Variants of a nanobody against an HTH hxlR-type protein

The target was an HTH hxlR-type domain-containing protein from Pseudomonadota.

Target sequence: MESQKITTIDLGKARRWYLDACGTALAMDLVGERWTLLIARELLLGPRRFGEIRGALEGLSANILTQRLEGMEKAGILRRRTLPSPTNAQVYELTKWGRALEEPIFALSRWAAGSPAHDVTLPLSNGAFMLSLRTMMDGAADPDFAPDLGFRIGGEPFRAQIVNGMLEIERRDPEGADVIFAGEPTNLAATFYGRDPLIESMREGRVTVTGDIVLGQRFVDLFALPVFSND

Starting nanobody, numbered sequentially along the chain: QVQLVESGGGMVQPGGSLRLSCAASGFGFLNHRMSWVRRAPGKGPEWVSDISIQKGTGWYADSVKGRFTISRDNAKNTLYLQMNSLKPEDTALYYCVKTSGERGTGSNSWGQGTQVTVSS

Backbone model:
């Protein structure tokens, strides 16, 4: 019989661990501290600098972010890396195991999005908006609907495509896409999930659409928030 | 358990009309994008139309645009397809399809289909 003990030396900062064999309890021990899953979310679309993570998460102090990143690194969820010349910046990047947090994060997000407490007018980061599209996009039966989508969110570039019914997203130049959406994340969220018709958002300058507007409208129509039900 | 039951098919002459219905149960109908897909004899499935969840907008294959209208009655959990100006090429088994519901594990759910035959 082989048993695996969690060594408390490497996880000494987890002194209040549940010490419960259940995978749920272990998940809470690893990523259950405030901010931890949101930090992981910000890294799902690629490496980020310390300031970029902090800037995306309003209310996160530098001291707390340092603490969380250190713990996540020790747990094997992320690593620190230096970008090549000329940038030479230190970035944080999810490990292969850390990237596997995508599915649990999306499952929690979709479950919570049906809550009556969900307020789409609250601030959200550029990456959070883009990831919401992957989380919330309902499938379509039309195999020929495969748009090449561009986004400029607060000036940050993204490119997206529907591949096998899933939205593939990269931080990449959107130039040349079939349609490009531009705007702040809250304005885009109001258009994709809220009550703002796309044409009205465009008229009022909250969202800019270049390229194929009809295709853009069809894409927007793939999104809705679930309606809460306790029945 | 998801149940989708199509009805309203039948035999009609070219230029005629039919209205298909799909009674849905076992899921939150209001929260799901719904589709019509058809399968002609000896052919694979062909997407016909989708209807959006909140916006109620219908999108259509080029072959049926202007002739078919998708709609939904959320109070009755029922999806509709109004088919006008029917052509022999529209002859097919028509399926109501619920698109994937659960993140990362869902698959489309299909009804049993209702036969539409357009012949002189």
């Amino acid at each position: 019989m082989e048993s695996q003990k969690i060594t408390t030396i490497d996880l000494g900062k987890a002194r209040r661990w549940y010490l419960d064999a259940c995978g749920t309890a272990l998940a809470m021990d690893l990523v259950g501290e405030r901010w931890t899953l949101l930090i992981a979310r910000e890294l799902l679309l690629g490496p980020r600098r310390f300031g970029e993570i902090r800037g995306a998460l309003e209310g996160l102090s530098a001291n707390i972010l340092t603490q969380r990143l250190e713990g996540m690194e020790k747990a094997g969820i992320l690593r620190r890396r230096t970008l090549p010349s000329p940038t030479n910046a230190q970035v944080y990047e999810l490990t292969k195991w850390g990237r596997a947090l995508e599915e649990p994060i999306f499952a929690l997000s979709r479950w919570a999005a049906g809550s009556p407490a969900h307020d789409v007018t609250l601030p959200l980061s550029n990456g959070a908006f883009m990831l919401s599209l992957r989380t919330m996009m309902d499938g379509a039966a039309d195999p020929d609907f495969a748009p090449d989508l561009g986004f400029r969110i607060g000036g940050e570039p993204f490119r997206a495509q529907i591949v096998n019914g899933m939205l593939e997203i990269e931080r990449r130049d959107p130039e040349g896409a079939d349609v490009i959406f531009a705007g702040e994340p809250t304005n885009l969220a109001a258009t994709f999930y809220g009550r703002d018709p796309l044409i009205e958002s465009m008229r009022e300058g909250r969202v800019t659409v270049t390229g194929d507007i009809v295709l853009g409208q069809r894409f927007v129509d793939l999104f809705a928030l679930p309606v809460f039900s306790n029945d | 358990q998801v149940q989708l039951v199509e009805s309203g098919g039948g035999m009609v002459q070219p230029g005629g009309s039919l209205r298909l219905s799909c009674a849905a149960s076992g899921f939150g109908f209001l929260n799901h994008r719904m589709s019509w897909v058809r399968r002609a004899p000896g052919k694979g499935p062909e997407w016909v139309s989708d209807i959006s969840i909140q916006k109620g907008t219908g999108w259509y294959a080029d072959s049926v645009k202007g002739r078919f209208t998708i709609s939904r009655d959320n109070a009755k959990n029922t999806l509709y397809l109004q088919m006008n100006s029917l052509k022999p090429e529209d002859t097919a088994l028509y399926y109501c399809v619920k698109t994937s519901g659960e993140r990362g594990t869902g698959s489309n759910s299909w009804g049993q289909g209702t036969q539409v035959t357009v012949s002189s």

The structures and outcomes described here are predictions from a structural model, plausible but never checked by experiment.

The first variant made two mutations in the binder's CDR3, T99Q and R103Y. Thr99 had hydrogen-bonded to the target's Asp138, while Arg103 had formed a salt bridge with the target's Glu103 and rested against its Phe106 and Met166. What the pair did, basically, was sharply reduce predicted binding. No reliable bound arrangement emerged. Losing the salt bridge or crowding the Asp138 loop could have been responsible, and the starting sequence remained the working design.

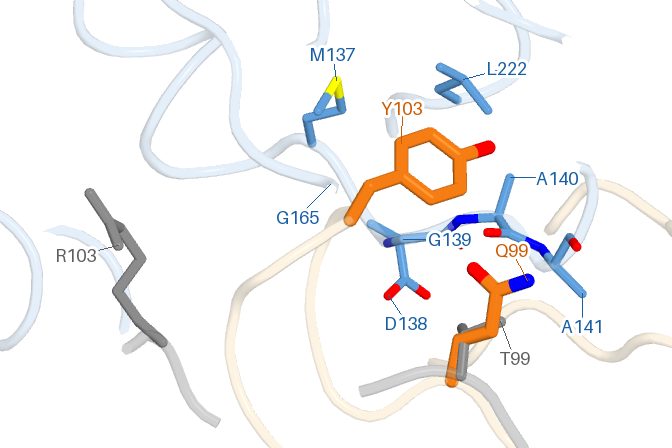
R103Y and T99Q overlaid on the earlier design's pose, with old side chains gray, new ones orange, and target residues, including Asp138 and Gly139, blue. Only one of the repeated predictions is pictured each time, with dashes for its possible hydrogen bonds; the description keeps to bonds found in a majority of the models.

Next came G28I in CDR1 and E102Y in CDR3, where neither old residue had kept steady contact with the target. With these in place, the binder was predicted to outperform the working design, and both were kept. Ile28 lay against the target's Ser229, and Tyr102 against its Arg110. An aromatic ring can sit well along an arginine side chain, but either new contact might have supplied the gain.

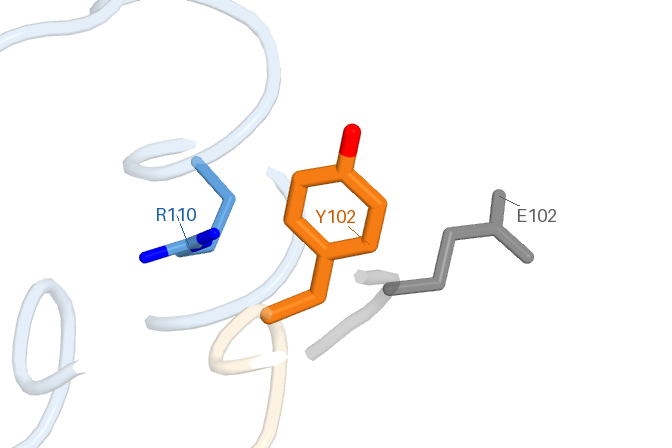
E102Y beside the target's Arg110.

The third variant combined N31S in CDR1 with G101R in CDR3. Asn31 had nestled against the target's Pro226 and Val227, hydrogen-bonding to the latter's backbone, and Gly101 had only grazed target residues Met137 to Gly139. The mutations left the nanobody a much weaker binder in the model and were dropped. It had no dependable placement. Perhaps serine was too short to reach the backbone, or arginine too large for glycine's space.

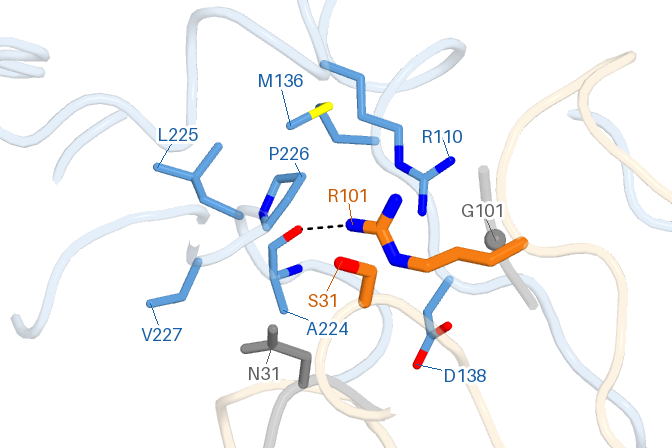
G101R and N31S with target residues including Arg110, Asp138, Pro226 and Val227.

In CDR2, D50G and K55Q replaced two residues that had merely brushed the target, Asp50 at its Ala141 and Lys55 at its Pro197. The thing to note here was a steep fall in predicted affinity, and neither mutation was kept. The complex could not be modelled with confidence, and such faint contacts did not explain why.

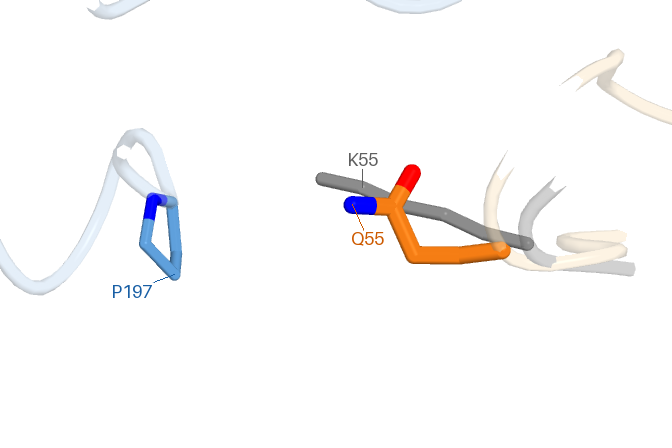
K55Q overlaid on the earlier design's pose, near the target's Pro197.

Also in CDR2, T57R changed a threonine that had only just reached the target's Asp221. Carrying this mutation, the binder was expected to attach more firmly, and it became the working design. Arg57 lay against Gln217 and Asp221 on a target helix and formed a salt bridge with the aspartate. As the only change, it earned the credit, probably because a long, positive side chain could span the gap to that negative charge.

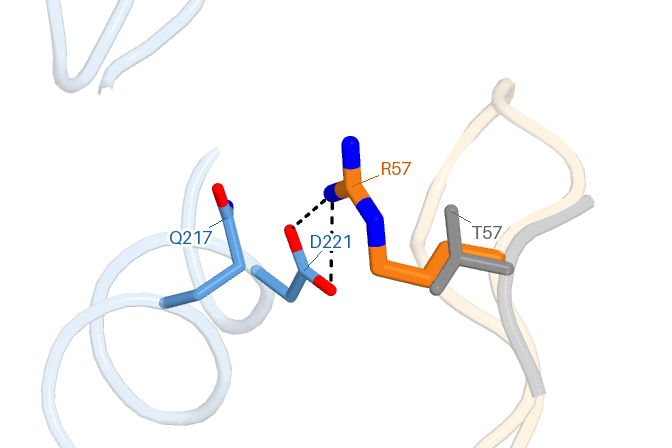
T57R with the target's Gln217 and Asp221.

The next variant paired L30E in CDR1 with R57Y. Leu30 had leaned on the target's Val227, and Arg57 had held its Gln217 and Asp221. What these mutations did was cut modelled binding severely, so they were set aside. No convincing docked position was found. Plausibly, glutamate was a poor neighbor for a hydrophobic valine, and tyrosine could not replace the salt bridge.

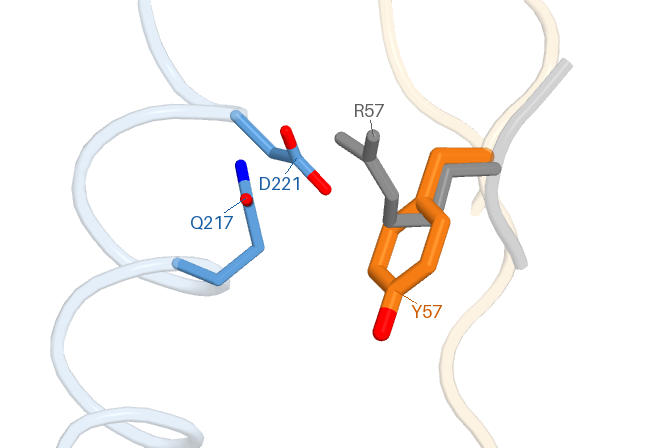
R57Y overlaid on the earlier design's pose, with the target's Gln217 and Asp221.

R57Y was then tried with T99R, changing the binder's salt-bridge partner for the target's Asp221 and its hydrogen-bond partner for Asp138. With both in place, the binder fell far short of the working design in the prediction and was discarded. Its position on the target was uncertain. Arginine may have been too bulky beside the Asp138 loop, though its effect could not be separated from the tyrosine's.

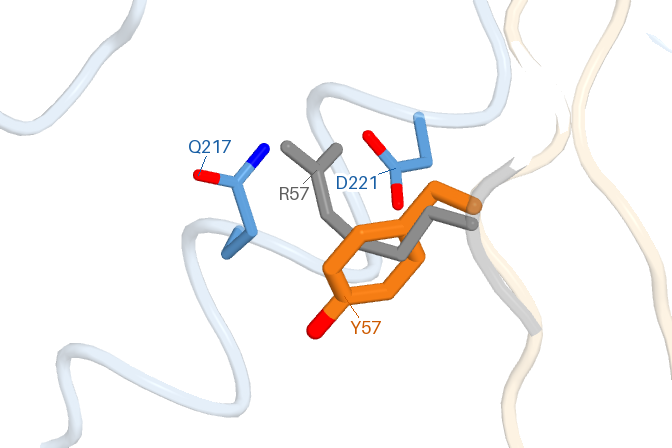
R57Y near the target's Gln217 and Asp221, superimposed on the earlier design's pose.

I28F and R57W put aromatic rings where the binder's Ile28 had met the target's Ser229 and its Arg57 had met the target's Gln217 and Asp221. This left a far weaker predicted binder, and the working design stood. There was no trustworthy arrangement to inspect. Tryptophan removed the charge facing Asp221, and either ring might have been hard to accommodate.

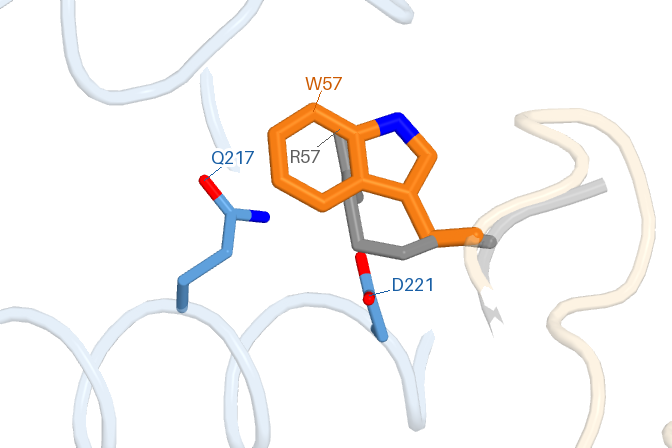
R57W with the target's Gln217 and Asp221.

The ninth variant joined R33K in CDR1 to T99Q. Arg33 had touched the target's Asp138 and Leu222, hydrogen-bonding through its own backbone to Asp138 and also bonding to the backbone of the target's Gly139. Thr99 had bonded to Asp138 too. Of note, computed affinity dropped a long way, and the pair was rejected. Lys33 preserved arginine's contacts, but Gln99 gave up the Asp138 bond and met the target's Ala141, while the binder's Arg103 lost a backbone hydrogen bond to the target's Arg110. That suggested, without proving, that glutamine had displaced CDR3.

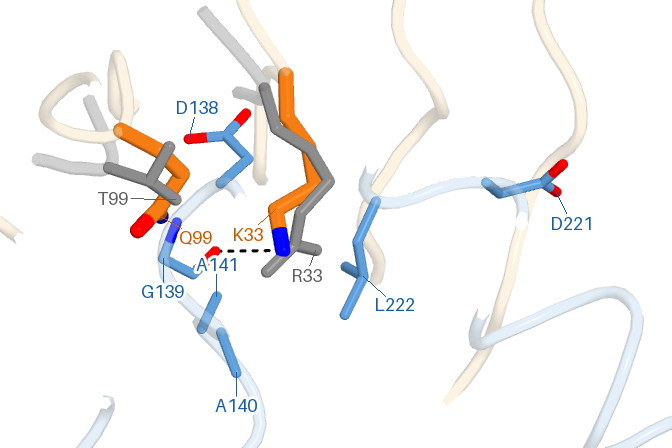
R33K and T99Q with target residues including Asp138, Gly139, Ala141 and Leu222.

R57N and T99G shortened two binder side chains, the arginine paired with the target's Asp221 and the threonine bonded to its Asp138. Carrying both, the binder was predicted to hold on more firmly, and it took over as the working design. Asn57 traded the salt bridge for a hydrogen bond to Asp221. Gly99 hardly reached Asp138, but its neighbor Ser100 gained a hydrogen bond from its own backbone to that aspartate, and another to the backbone of the target's Gly139. Glycine may have let CDR3 settle closer, although neither mutation was tested alone.

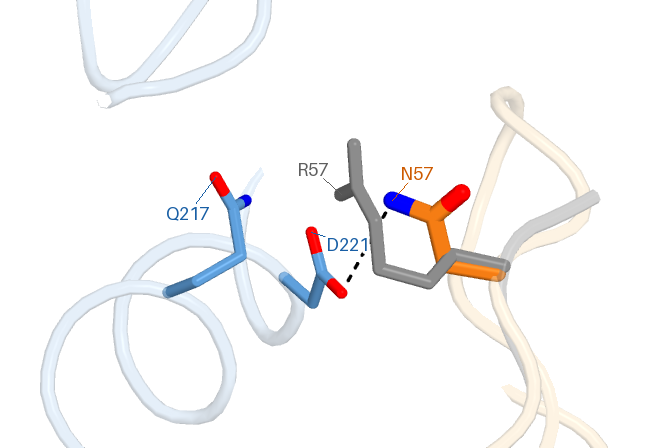
R57N with the target's Gln217 and Asp221.

Then came W59A in CDR2 and G101F in CDR3. Trp59 had covered the target's Val214, Gln217 and Arg218 and hydrogen-bonded to its Asp221, while Gly101 by now bonded through its backbone to the target's Asp138. Basically, the two greatly reduced predicted binding, and neither went forward. The model found no clear way to seat the binder. Alanine presumably gave up a broad contact surface, and phenylalanine may have obstructed a close backbone approach.

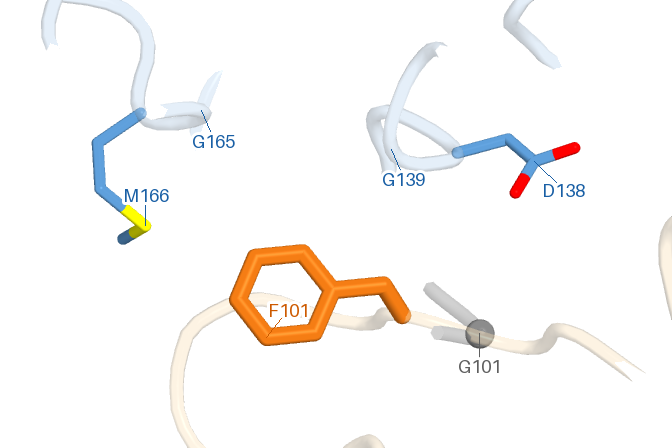
G101F with the target's Asp138, Gly139, Gly165 and Met166.

W59Y, on its own, put a smaller aromatic in place of that same tryptophan along the target's helix. With it, the binder roughly matched the working design in the model, so Trp59 stayed. Tyr59 touched the target's Arg218 and Asp221 and kept the hydrogen bond to Asp221, and the binder's Ile53 gained contact with the target's Asp138. A ring bearing a hydrogen-bond donor seemed sufficient here, even without reaching Val214 and Gln217.

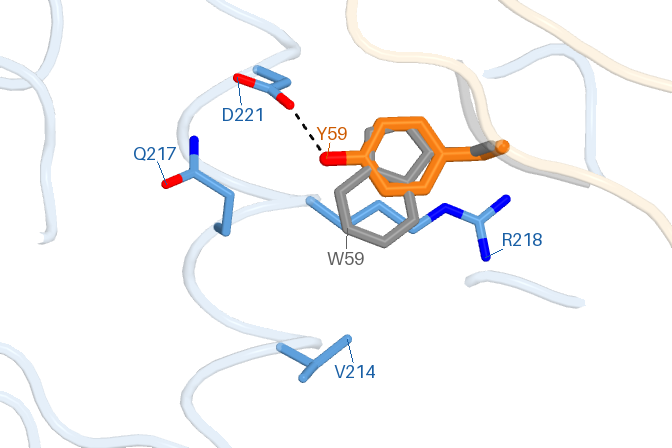
W59Y with the target's Val214, Gln217, Arg218 and Asp221.

Another variant combined R33L with N57R. Arg33 at this stage had a salt bridge to the target's Asp138, hydrogen bonds to the target backbone at Asp138 and Gly139, and contact with its Ala140 and Leu222. Asn57 had its bond to the target's Asp221. The mutations left the nanobody a stronger predicted binder, and both entered the working design. Leu33 lost those polar links but kept its own backbone bond to Asp138 and still fitted against Asp138, Ala140 and Leu222. Arg57 restored the Asp221 salt bridge. Elsewhere, the binder's Asp50 paired with the target's Arg218, and its Ile53 met the target's Asp138. Position 33 apparently did not need a charge, though the gain could have come from either mutation.

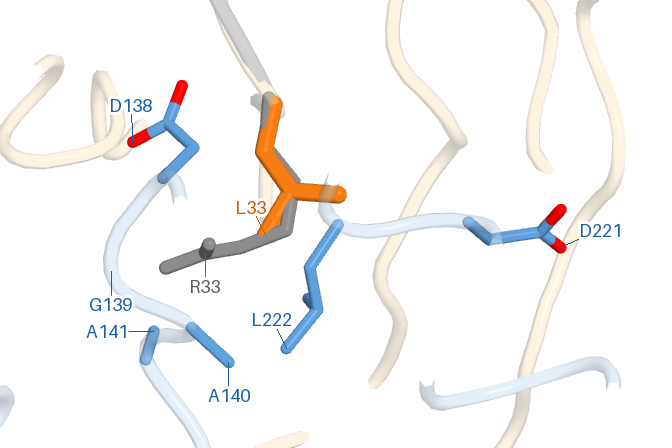
R33L with target residues including Asp138, Ala140 and Leu222.

N31M in CDR1 and S52Y in CDR2 replaced the asparagine that had held the target's Pro226 and Val227 and the serine that had sat against its Asp221. Carrying these, the binder was expected to attach much less firmly, and the working design was unchanged. No bound geometry could be trusted. Methionine lacked asparagine's hydrogen-bonding amide, and tyrosine may have crowded Asp221.

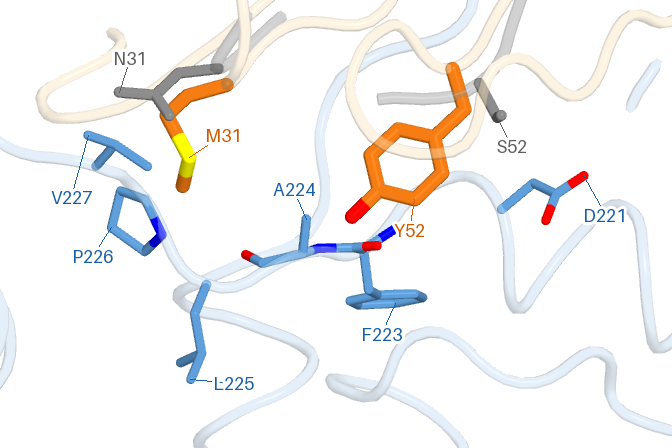
N31M and S52Y overlaid on the earlier design's pose, with target residues including Asp221, Pro226 and Val227.

The best design overall therefore carried G28I, R33L, T57R, T99G and E102Y. It was predicted to bind far better than the start, with a confidently modelled interface.

Final sequence: QVQLVESGGGMVQPGGSLRLSCAASGFIFLNHLMSWVRRAPGKGPEWVSDISIQKGRGWYADSVKGRFTISRDNAKNTLYLQMNSLKPEDTALYYCVKGSGYRGTGSNSWGQGTQVTVSS

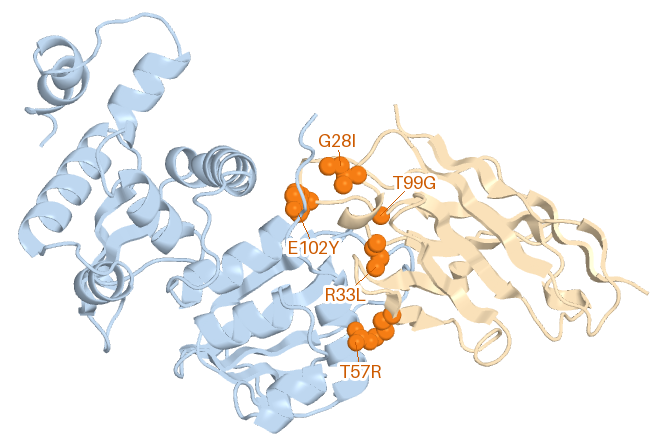
The whole final complex, with the target pale blue, the binder pale orange, and side chains that differ from the start as orange spheres.

So what did this target want from a binder? Along its helix from Val214 to Leu222, the predictions favored complementary charges, with the binder's Arg57 facing Asp221 and its Asp50 facing Arg218, beside a hydrogen-bonding aromatic at binder position 59. Asparagine was also workable at 57. At the target's Asp138 loop, they favored backbone hydrogen bonds, with glycines at binder positions 99 and 101 flanking Ser100, and leucine serving at 33. Near the target's Pro226 to Ser229, they favored aliphatic side chains at binder positions 28 and 30 and asparagine at 31. The binder's Tyr102 rested on the target's Arg110, and its Arg103 paired with the target's Glu102 and Glu103.

The predictions went against variants with long or bulky side chains at binder positions 52, 99 or 101, aromatics at 57, or a charge at 30, and against those that gave up Asn31, Asp50 and Lys55, Arg103 or the ring at 59. All those mutations came in pairs, so each was a reason for caution rather than a verdict on a single residue.